A lone phenylalanine sits among the methionines, isoleucines and charged side chains that make up the binding site on this target, an RNA-binding protein from Eubacteriales. Facing it is a helical minibinder of 79 residues, which is altered one substitution at a time, always starting from the best design so far. All structures and binding outcomes described here are computed predictions, not measurements.

The target sequence, which may be one domain of the protein, is: MEAPVDTTMPWPFLPGMIVLSLKGHDRGRLYLILALKGESRLLLADGRTRGYVDAKLKNTKHVRRLGQAIDPVSLEDMLAGEMCENECNIFIRKLIERWARDKGIDIK

The starting binder sequence is: SKLIEEAKKIVEKLEKSPNDKYFQFGVRLDIFLNSPNKKKYEKVIKRLFKKISKKVDKKDPLFKLFKELYLLAMEIIKQ

Predicted complex (target, then binder):
């Protein structure tokens, strides 16, 4: 499954990626991908207006991949079992903040 | 308190680390330091410290700070 990406193949969407919303009322907001849903949808959260429990479902056509903030296994490990919803939201916010700071991107 | 102030300084360094294990510990300890019920977190902090210690390079300069933060947390709980 680990084929290298060339110019003719898109990179996959993965949990732990940061995406930019391209369409809708939330255009310009950054989200963390929590999970893939079906063939073309993503479960997204920013730990603010869309938390871990109230995550937003968006089509992949309406977002732009910006980078991998945390690997999928580490994200799952961090969010598993020992944090309540509010604590998960704090983690999500701080993760997006760390990624944005490393890229010099202002967070909306 | 001075202990909480010291711990918060270390938390900031861990939260900026590209190492996801130090980041995880930093965020968890930030939640602990801001909680009015700090004893609630004792068990989870001990488990996380043990788990992360097995997975990180002990020669990493951040390892000393990670360990110091743990020791500060345990002292704060005793108060």
């Amino acid at each position: 499954m680990e084929a290298p990406v060339d110019t003719t193949m898109p990179w996959p969407f993965l949990p732990g990626m940061i995406v930019l919303s391209l369409k809708g009322h939330d255009r310009g907001r950054l989200y963390l991908i929590l999970a893939l849903k079906g063939e073309s949808r993503l479960l997204l959260a920013d730990g603010r207006t869309r938390g871990y429990v109230d995550a937003k479902l968006k089509n992949t056509k309406h977002v732009r991949r910006l980078g991998q903030a945390i690997d999928p296994v580490s994200l799952e490990d961090m969010l598993a079992g020992e944090m309540c919803e509010n604590e998960c939201n704090i983690f999500i916010r701080k993760l997006i903040e760390r990624w944005a700071r490393d890229k010099g991107i202002d967070i909306k | 308190s001075k202990l909480i102030e010291e711990a918060k300084k270390i938390v900031e360094k861990l939260e900026k680390s590209p190492n996801d294990k130090y980041f995880q510990f930093g965020v968890r300890l930030d939640i602990f330091l801001n909680s009015p019920n700090k004893k609630k977190y004792e068990k989870v902090i001990k488990r996380l410290f043990k788990k992360i210690s097995k997975k990180v390079d002990k020669k990493d300069p951040l390892f000393k700070l990670f360990k110091e933060l743990y020791l500060l947390a345990m002292e704060i709980i005793k108060q």

The first round changes the binder's aspartate 20 to threonine. Asp20, in the second helix, rests against the target's Ile70 and forms a salt bridge with Arg98, while lying near the like charge of Asp71. The substitution is predicted to weaken binding greatly, and the variant cannot be placed on the target with confidence. Threonine removes a possible repulsion and a salt bridge together, and the bridge is probably worth more. Asp20 stays.

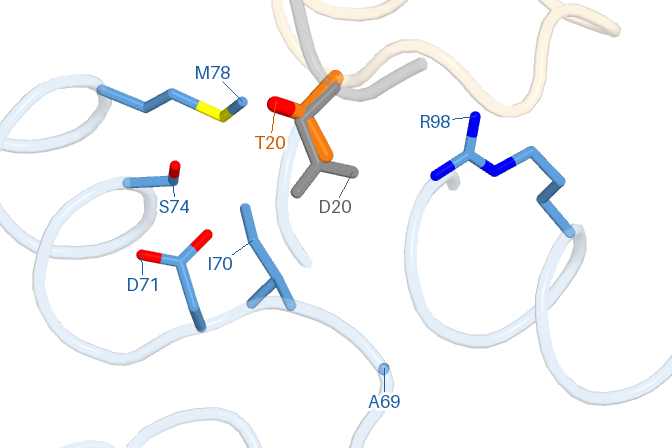
Aspartate 20 to threonine near the target's Ile70, Asp71 and Arg98, with the old side chain in gray, the new one in orange and target residues in blue. Dashes in these pictures mark polar contacts in a single prediction; a bond that most other predictions lack is treated as absent in the text.

The second round changes serine 17 to tyrosine, in a binder loop where Ser17 makes a backbone hydrogen bond to the target's Arg98. This is computed to be strongly unfavorable, and no reliable bound arrangement emerges. A backbone bond need not depend on the side chain, so the contact alone does not explain the result. The large ring may disturb the shape of the loop.

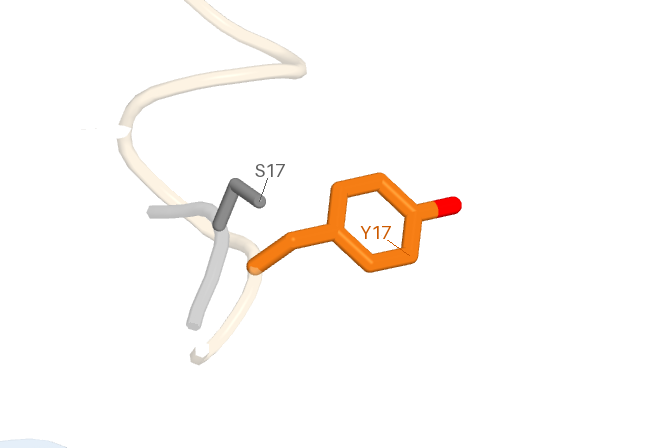
Serine 17 to tyrosine, with no target residue near enough to be drawn.

In round three, the substitution is isoleucine 31 to valine. Ile31, on the binder's second helix, lies against the target's Glu87 and Ile90. The variant is a poorer predicted binder. Valine still touches Glu87 but no longer reaches Ile90, which suggests that the extra carbon of isoleucine supplies a useful hydrophobic contact.

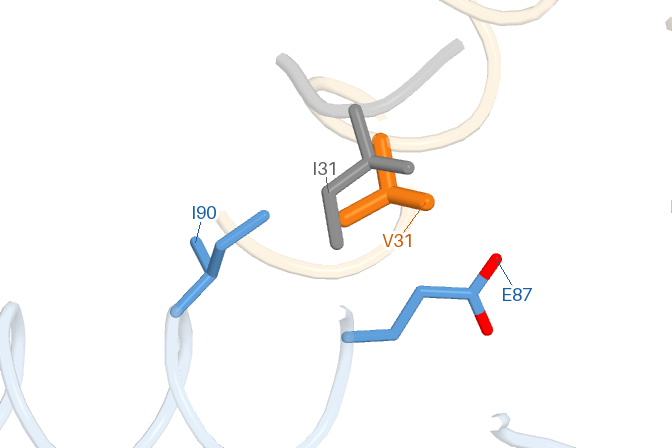
Isoleucine 31 to valine beside the target's Glu87 and Ile90.

Round four changes arginine 28 to leucine on the same helix, where Arg28 leans on the target's Met83. The variant is predicted to bind much more weakly, and its position on the target is uncertain. Leucine ordinarily suits a methionine neighbor, so arginine probably offers more than hydrophobic surface, perhaps through its reach or its polar tip. The starting sequence remains the best design so far.

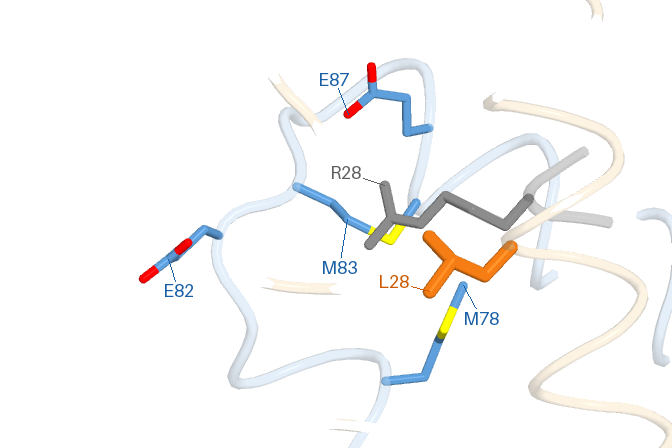
Arginine 28 to leucine among the target's Met78, Glu82, Met83 and Glu87.

Round five changes lysine 16 to tryptophan. Lys16, at the end of the binder's first helix, only grazes the target's Arg98 and Arg101. The substitution is computed to be strongly favorable, and Trp16 is carried forward. Its ring lies against the target's Glu97, Arg98 and Arg101. Elsewhere, the target's Phe91 gains contact with the binder's Gln24 and Ile31 and loses contact with Phe23. A broad ring can cover the long side chains of charged residues, which may help seat this particular design, although the local packing cannot be separated from the shifts around Phe91.

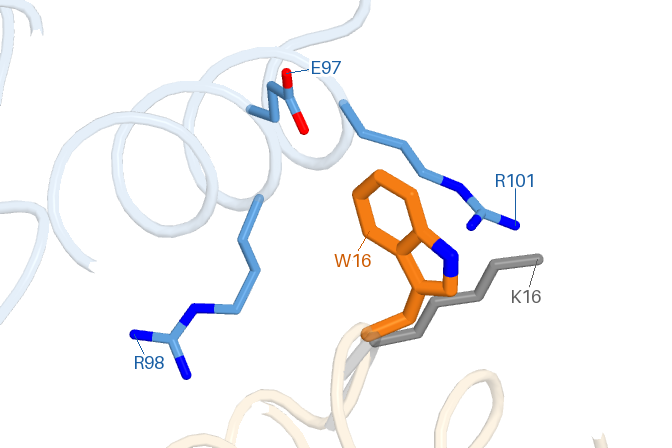
Lysine 16 to tryptophan beside the target's Glu97, Arg98 and Arg101.

Round six changes the neighboring glutamate 15 to aspartate. The binder's Glu15 both lies along the target's Lys94 and forms a salt bridge with it. The result is a far poorer predicted binder, with no dependable placement on the target. Aspartate keeps the charge but is one methylene shorter, so the pairing with Lys94 likely depends on reach.

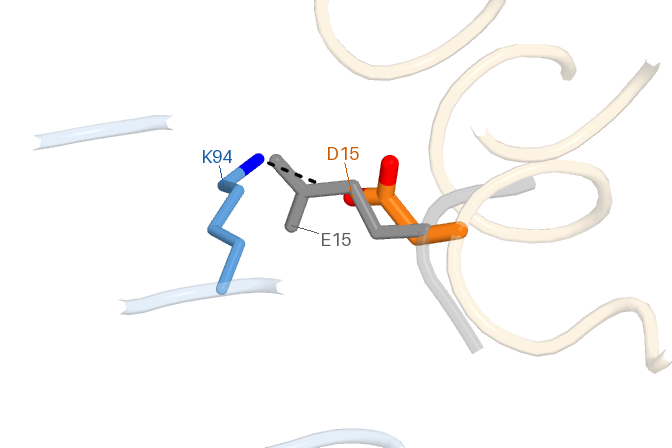
Glutamate 15 to aspartate next to the target's Lys94.

Round seven changes tryptophan 16 to aspartate, replacing the ring that covers the target's Glu97, Arg98 and Arg101. This is predicted to weaken binding. Asp16 forms a salt bridge with Arg101, but the ring's packing disappears, as does the contact between the binder's Gln24 and the target's Phe91. The new charge pair apparently does not compensate, perhaps because it also brings a negative charge toward Glu97. Trp16 is retained.

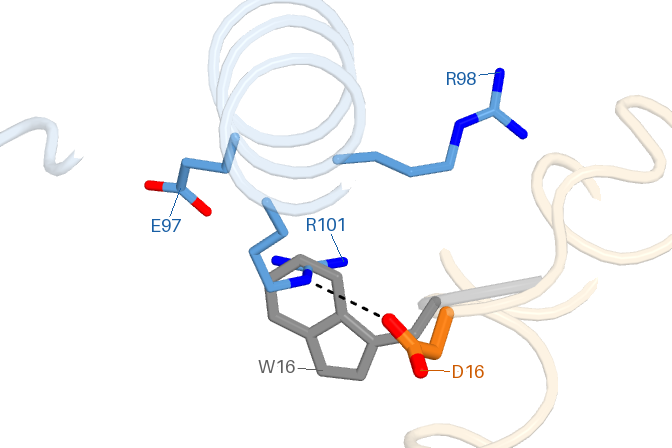
Tryptophan 16 to aspartate with the target's Glu97, Arg98 and Arg101.

In round eight, the substitution is glutamine 24 to tyrosine. Gln24 projects from the binder's second helix onto the target's Met78 and Phe91. The variant is predicted to bind more tightly, so the best design so far now carries both Trp16 and Tyr24. Tyrosine keeps both contacts and adds a hydrogen bond to the backbone of Met78. The binder's Phe23 regains Phe91 while losing a contact with Met78, its Ile31 leaves Phe91, and its Lys21 gives up a salt bridge with the target's Asp77. Tyrosine probably suits this patch because it offers a ring to the hydrophobic side chains and a hydroxyl to the backbone.

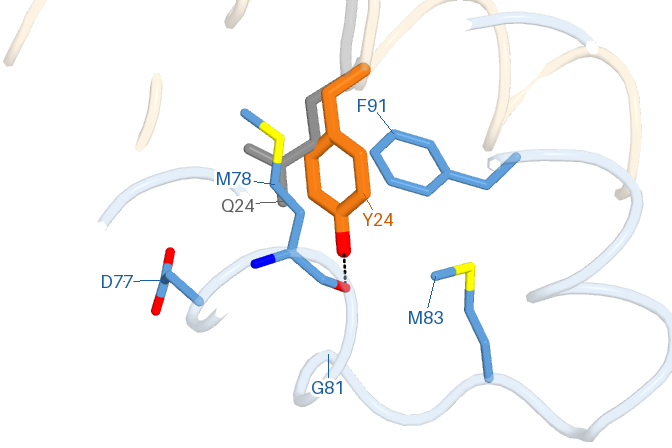
Glutamine 24 to tyrosine among the target's Asp77, Met78, Gly81, Met83 and Phe91.

Round nine changes arginine 47 to methionine in the binder's third helix. In the best design so far, Arg47 forms a salt bridge with Glu82 in a target loop. The substitution is computed to be highly unfavorable. Met47 makes no consistent contact with the target. In addition, the binder's Trp16 loses the target's Glu97, and its Arg28 loses a hydrogen bond to the target backbone at Gly81. These wider losses suggest that the salt bridge helps orient the whole binder.

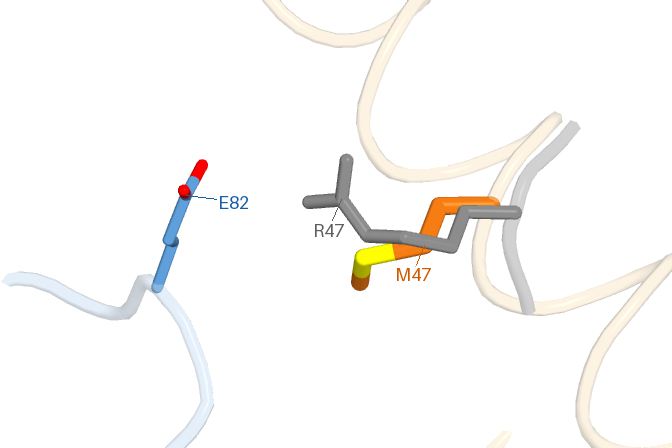
Arginine 47 to methionine near the target's Glu82.

Round ten changes tyrosine 24 to valine. The binder's Tyr24 touches the target's Met78 and Phe91 and hydrogen bonds to the Met78 backbone. Predicted binding weakens sharply. Val24 keeps only the packing against Met78. New contacts appear, from the binder's Asp20 to the backbone of the target's Asp71, from Phe23 to Ile70 and from Val27 to Met78, but they do not make up the difference. Valine seems too short to reach Phe91, and its side chain cannot form a hydrogen bond. Tyr24 stays.

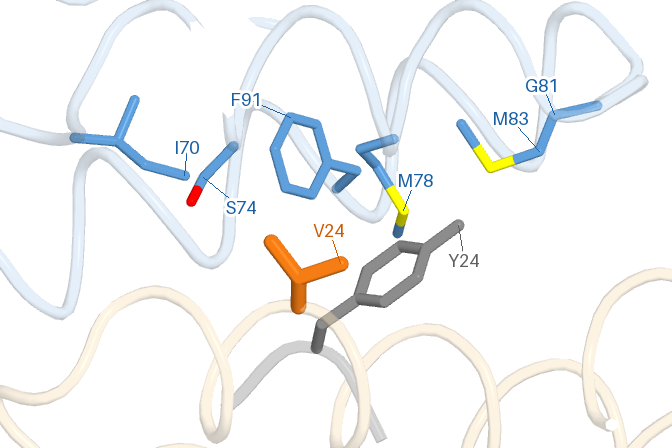
Tyrosine 24 to valine, with target residues including Ile70, Met78, Met83 and Phe91.

Round eleven changes valine 27 to leucine, one turn farther along the binder's second helix. Val27 sits against the target's Phe91 and Lys94. The variant is a much poorer predicted binder and has no trustworthy bound structure. Both side chains are hydrophobic, so the likely difficulty is fitting a larger one into a closely packed space.

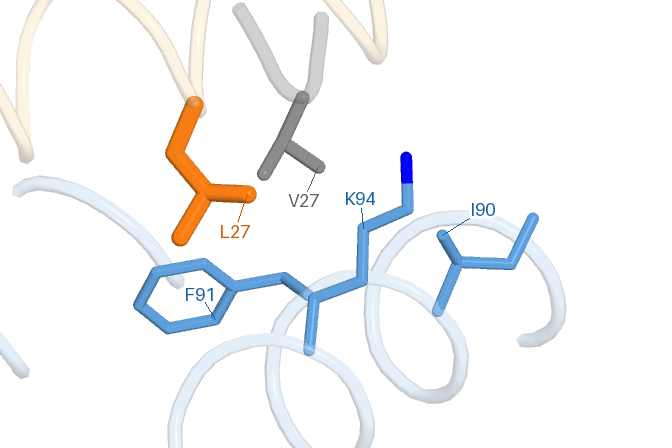
Valine 27 to leucine beside the target's Ile90, Phe91 and Lys94.

In round twelve, the substitution is phenylalanine 23 to lysine. Phe23, also on the binder's second helix, nestles among the target's Phe91, Lys94, Leu95 and Arg98. This is predicted to weaken binding severely, leaving the arrangement of the complex uncertain. Lysine lacks the flat ring that probably fills this space, and it would bring a positive charge close to Lys94 and Arg98.

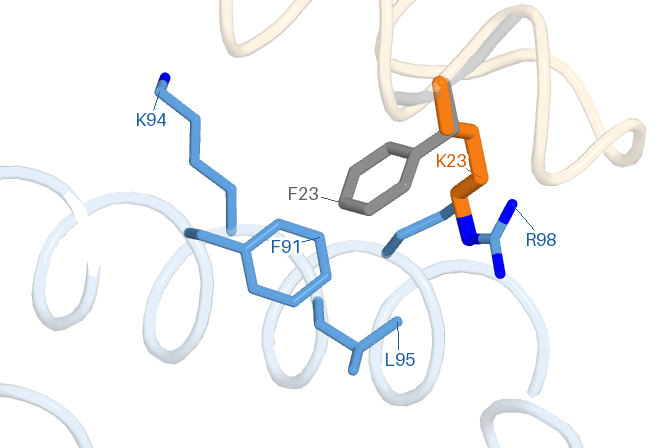
Phenylalanine 23 to lysine, with the variant laid onto the earlier design's pose beside the target's Phe91, Lys94, Leu95 and Arg98.

Round thirteen changes valine 27 to isoleucine, at the binder position facing the target's Phe91 and Lys94. The substitution is computed to be strongly unfavorable. Ile27 touches the same residues, but the binder's Glu15 no longer lies against Lys94. Isoleucine shares valine's branching and leucine's size, so the two variants together suggest that there is little room here for even one more carbon.

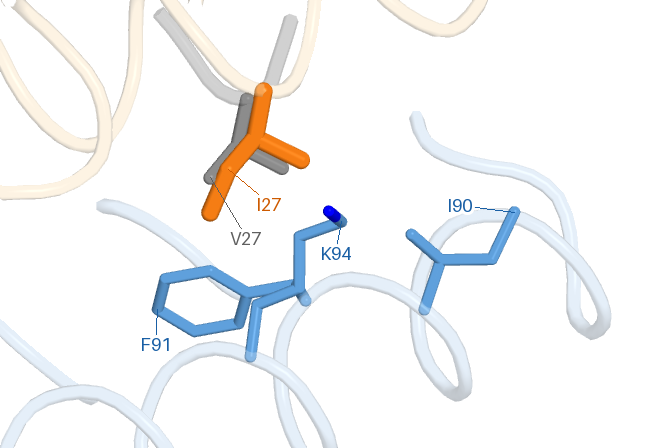
Valine 27 to isoleucine with the target's Ile90, Phe91 and Lys94.

Round fourteen changes tryptophan 16 to histidine, where the binder meets the target's Glu97, Arg98 and Arg101. Predicted binding is essentially unchanged, and Trp16 is kept. His16 lies against Arg101 alone, while the binder's Glu15 gains a backbone hydrogen bond to that arginine. The new bond may offset the lost packing, or that packing may matter little in the present design.

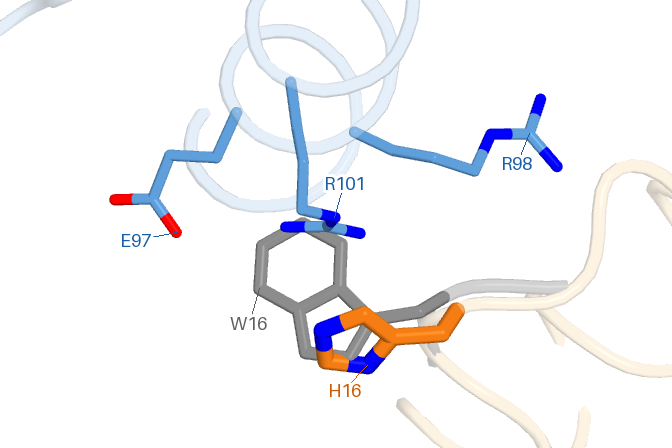
Tryptophan 16 to histidine near the target's Glu97, Arg98 and Arg101.

Round fifteen changes phenylalanine 23 to isoleucine, replacing the binder ring that sits among the target's Phe91, Lys94, Leu95 and Arg98. The variant is predicted to bind far more weakly and cannot be positioned reliably. Since a hydrophobic replacement fares poorly just as a charged one does, the size and flat shape of phenylalanine are probably what count.

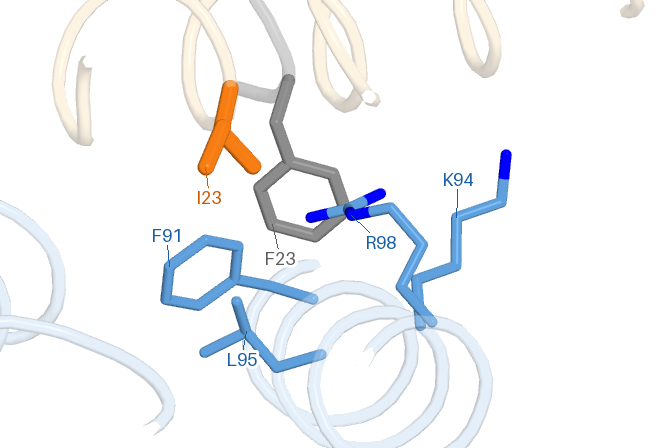
Phenylalanine 23 to isoleucine among the target's Phe91, Lys94, Leu95 and Arg98.

In round sixteen, the substitution is aspartate 20 to alanine. The binder's Asp20 still touches the target's Ile70, lies near Asp71 and pairs with Arg98. The result is a far poorer predicted binder. Ala20 keeps the Ile70 contact without the salt bridge, and the binder's Trp16 loses its packing against Glu97 and Arg98. As with threonine, losing the attraction to Arg98 appears to outweigh any relief from Asp71.

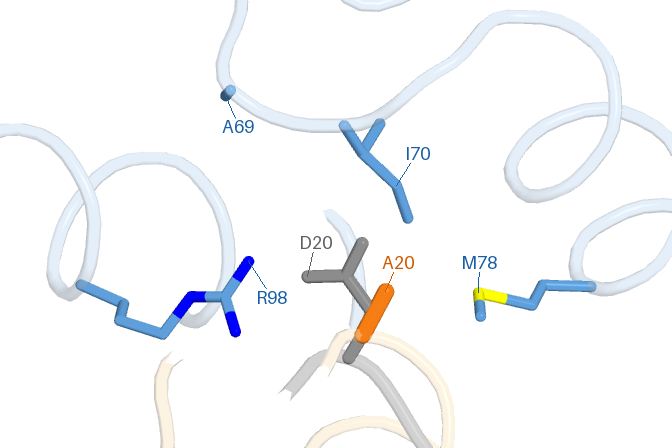
Aspartate 20 to alanine beside the target's Ala69, Ile70, Met78 and Arg98.

Round seventeen changes arginine 28 to histidine. In the best design so far, Arg28 rests on the target's Met83 and hydrogen bonds to the backbone of Gly81. The substitution is computed to be very unfavorable, and no well-defined complex results. Histidine and leucine are both shorter than arginine, which supports the idea that this target loop calls for a long side chain with a polar end.

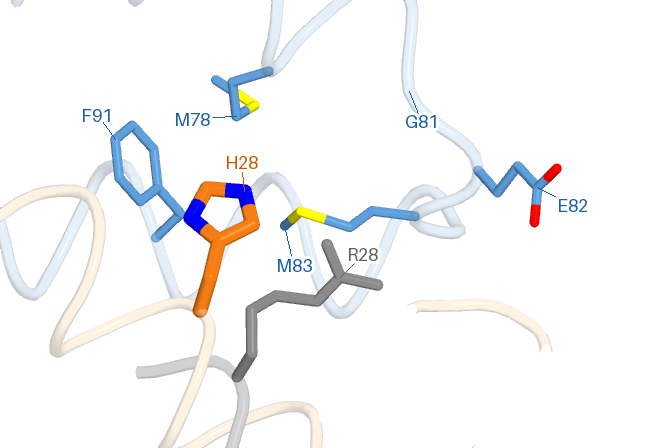
Arginine 28 to histidine near the target's Met78, Gly81, Glu82, Met83 and Phe91.

Round eighteen changes tryptophan 16 to lysine, restoring the binder's original residue in place of the ring on the target's Glu97, Arg98 and Arg101. The variant is predicted to bind about as tightly, and Trp16 stays. Lys16 only brushes Arg101, so the contacts do not explain why reversing the large gain of round five has so little effect. The only sequence difference between the two comparisons is Tyr24, which may steady the interface enough to make the tryptophan dispensable. The value of a substitution can depend on the design that receives it.

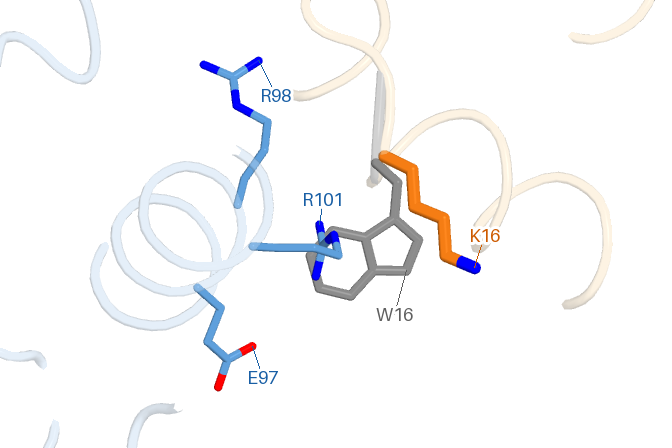
Tryptophan 16 to lysine beside the target's Glu97, Arg98 and Arg101.

Round nineteen changes tyrosine 41 to phenylalanine. Tyr41, in the binder's third helix, donates a hydrogen bond to the target's Glu87. This is predicted to weaken binding greatly. Phe41 makes only glancing contact with Glu87, and because the two side chains differ by just a hydroxyl, the missing hydrogen bond is the likely cause.

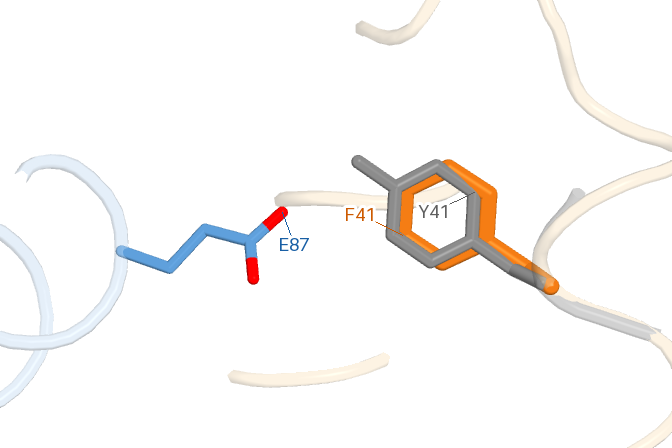
Tyrosine 41 to phenylalanine next to the target's Glu87.

The best design overall is the one from round eight, which combines lysine 16 to tryptophan with glutamine 24 to tyrosine. It is predicted to bind far more tightly than the starting design, and its interface is modelled with confidence.

Its sequence is: SKLIEEAKKIVEKLEWSPNDKYFYFGVRLDIFLNSPNKKKYEKVIKRLFKKISKKVDKKDPLFKLFKELYLLAMEIIKQ

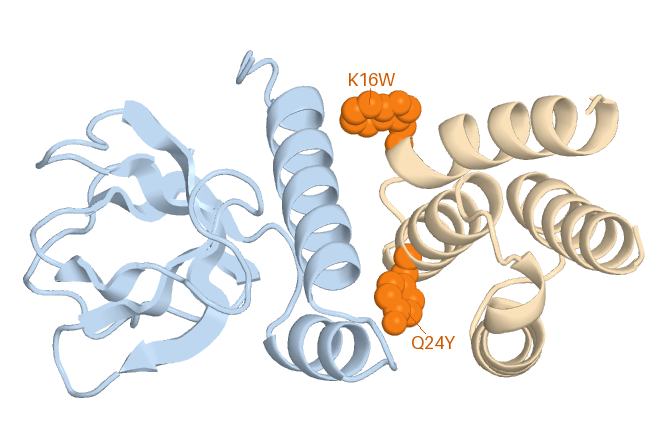
The whole final complex, with the target in pale blue, the binder in pale orange and the side chains that differ from the start as orange spheres.

Against this target, the predictions favor a binder whose second helix fits closely around the target's Phe91. On that helix they prefer a phenylalanine ring at position 23, a tyrosine at 24 that can both pack and bond to the target's Met78 backbone, a compact valine at 27, and an isoleucine at 31 that reaches the target's Ile90.

Around this core, they favor polar side chains of particular length and charge. The binder's Glu15 pairs with the target's Lys94, Asp20 with Arg98, and Arg47 with Glu82. Its Arg28 reaches the target loop at Gly81 and Met83, and its Tyr41 offers a hydroxyl to Glu87. Binder position 16 is more forgiving: tryptophan brings a large predicted gain alongside Gln24, but histidine and lysine serve about as well once Tyr24 is present.

The predictions argue against aspartate at binder position 16, a bulky ring in place of Ser17, added volume at 27, and loss of the ring at 23 or 24. They also argue against assuming that a conservative substitution is harmless, since a single methylene at position 15 or a single hydroxyl at 41 makes a large difference to computed binding.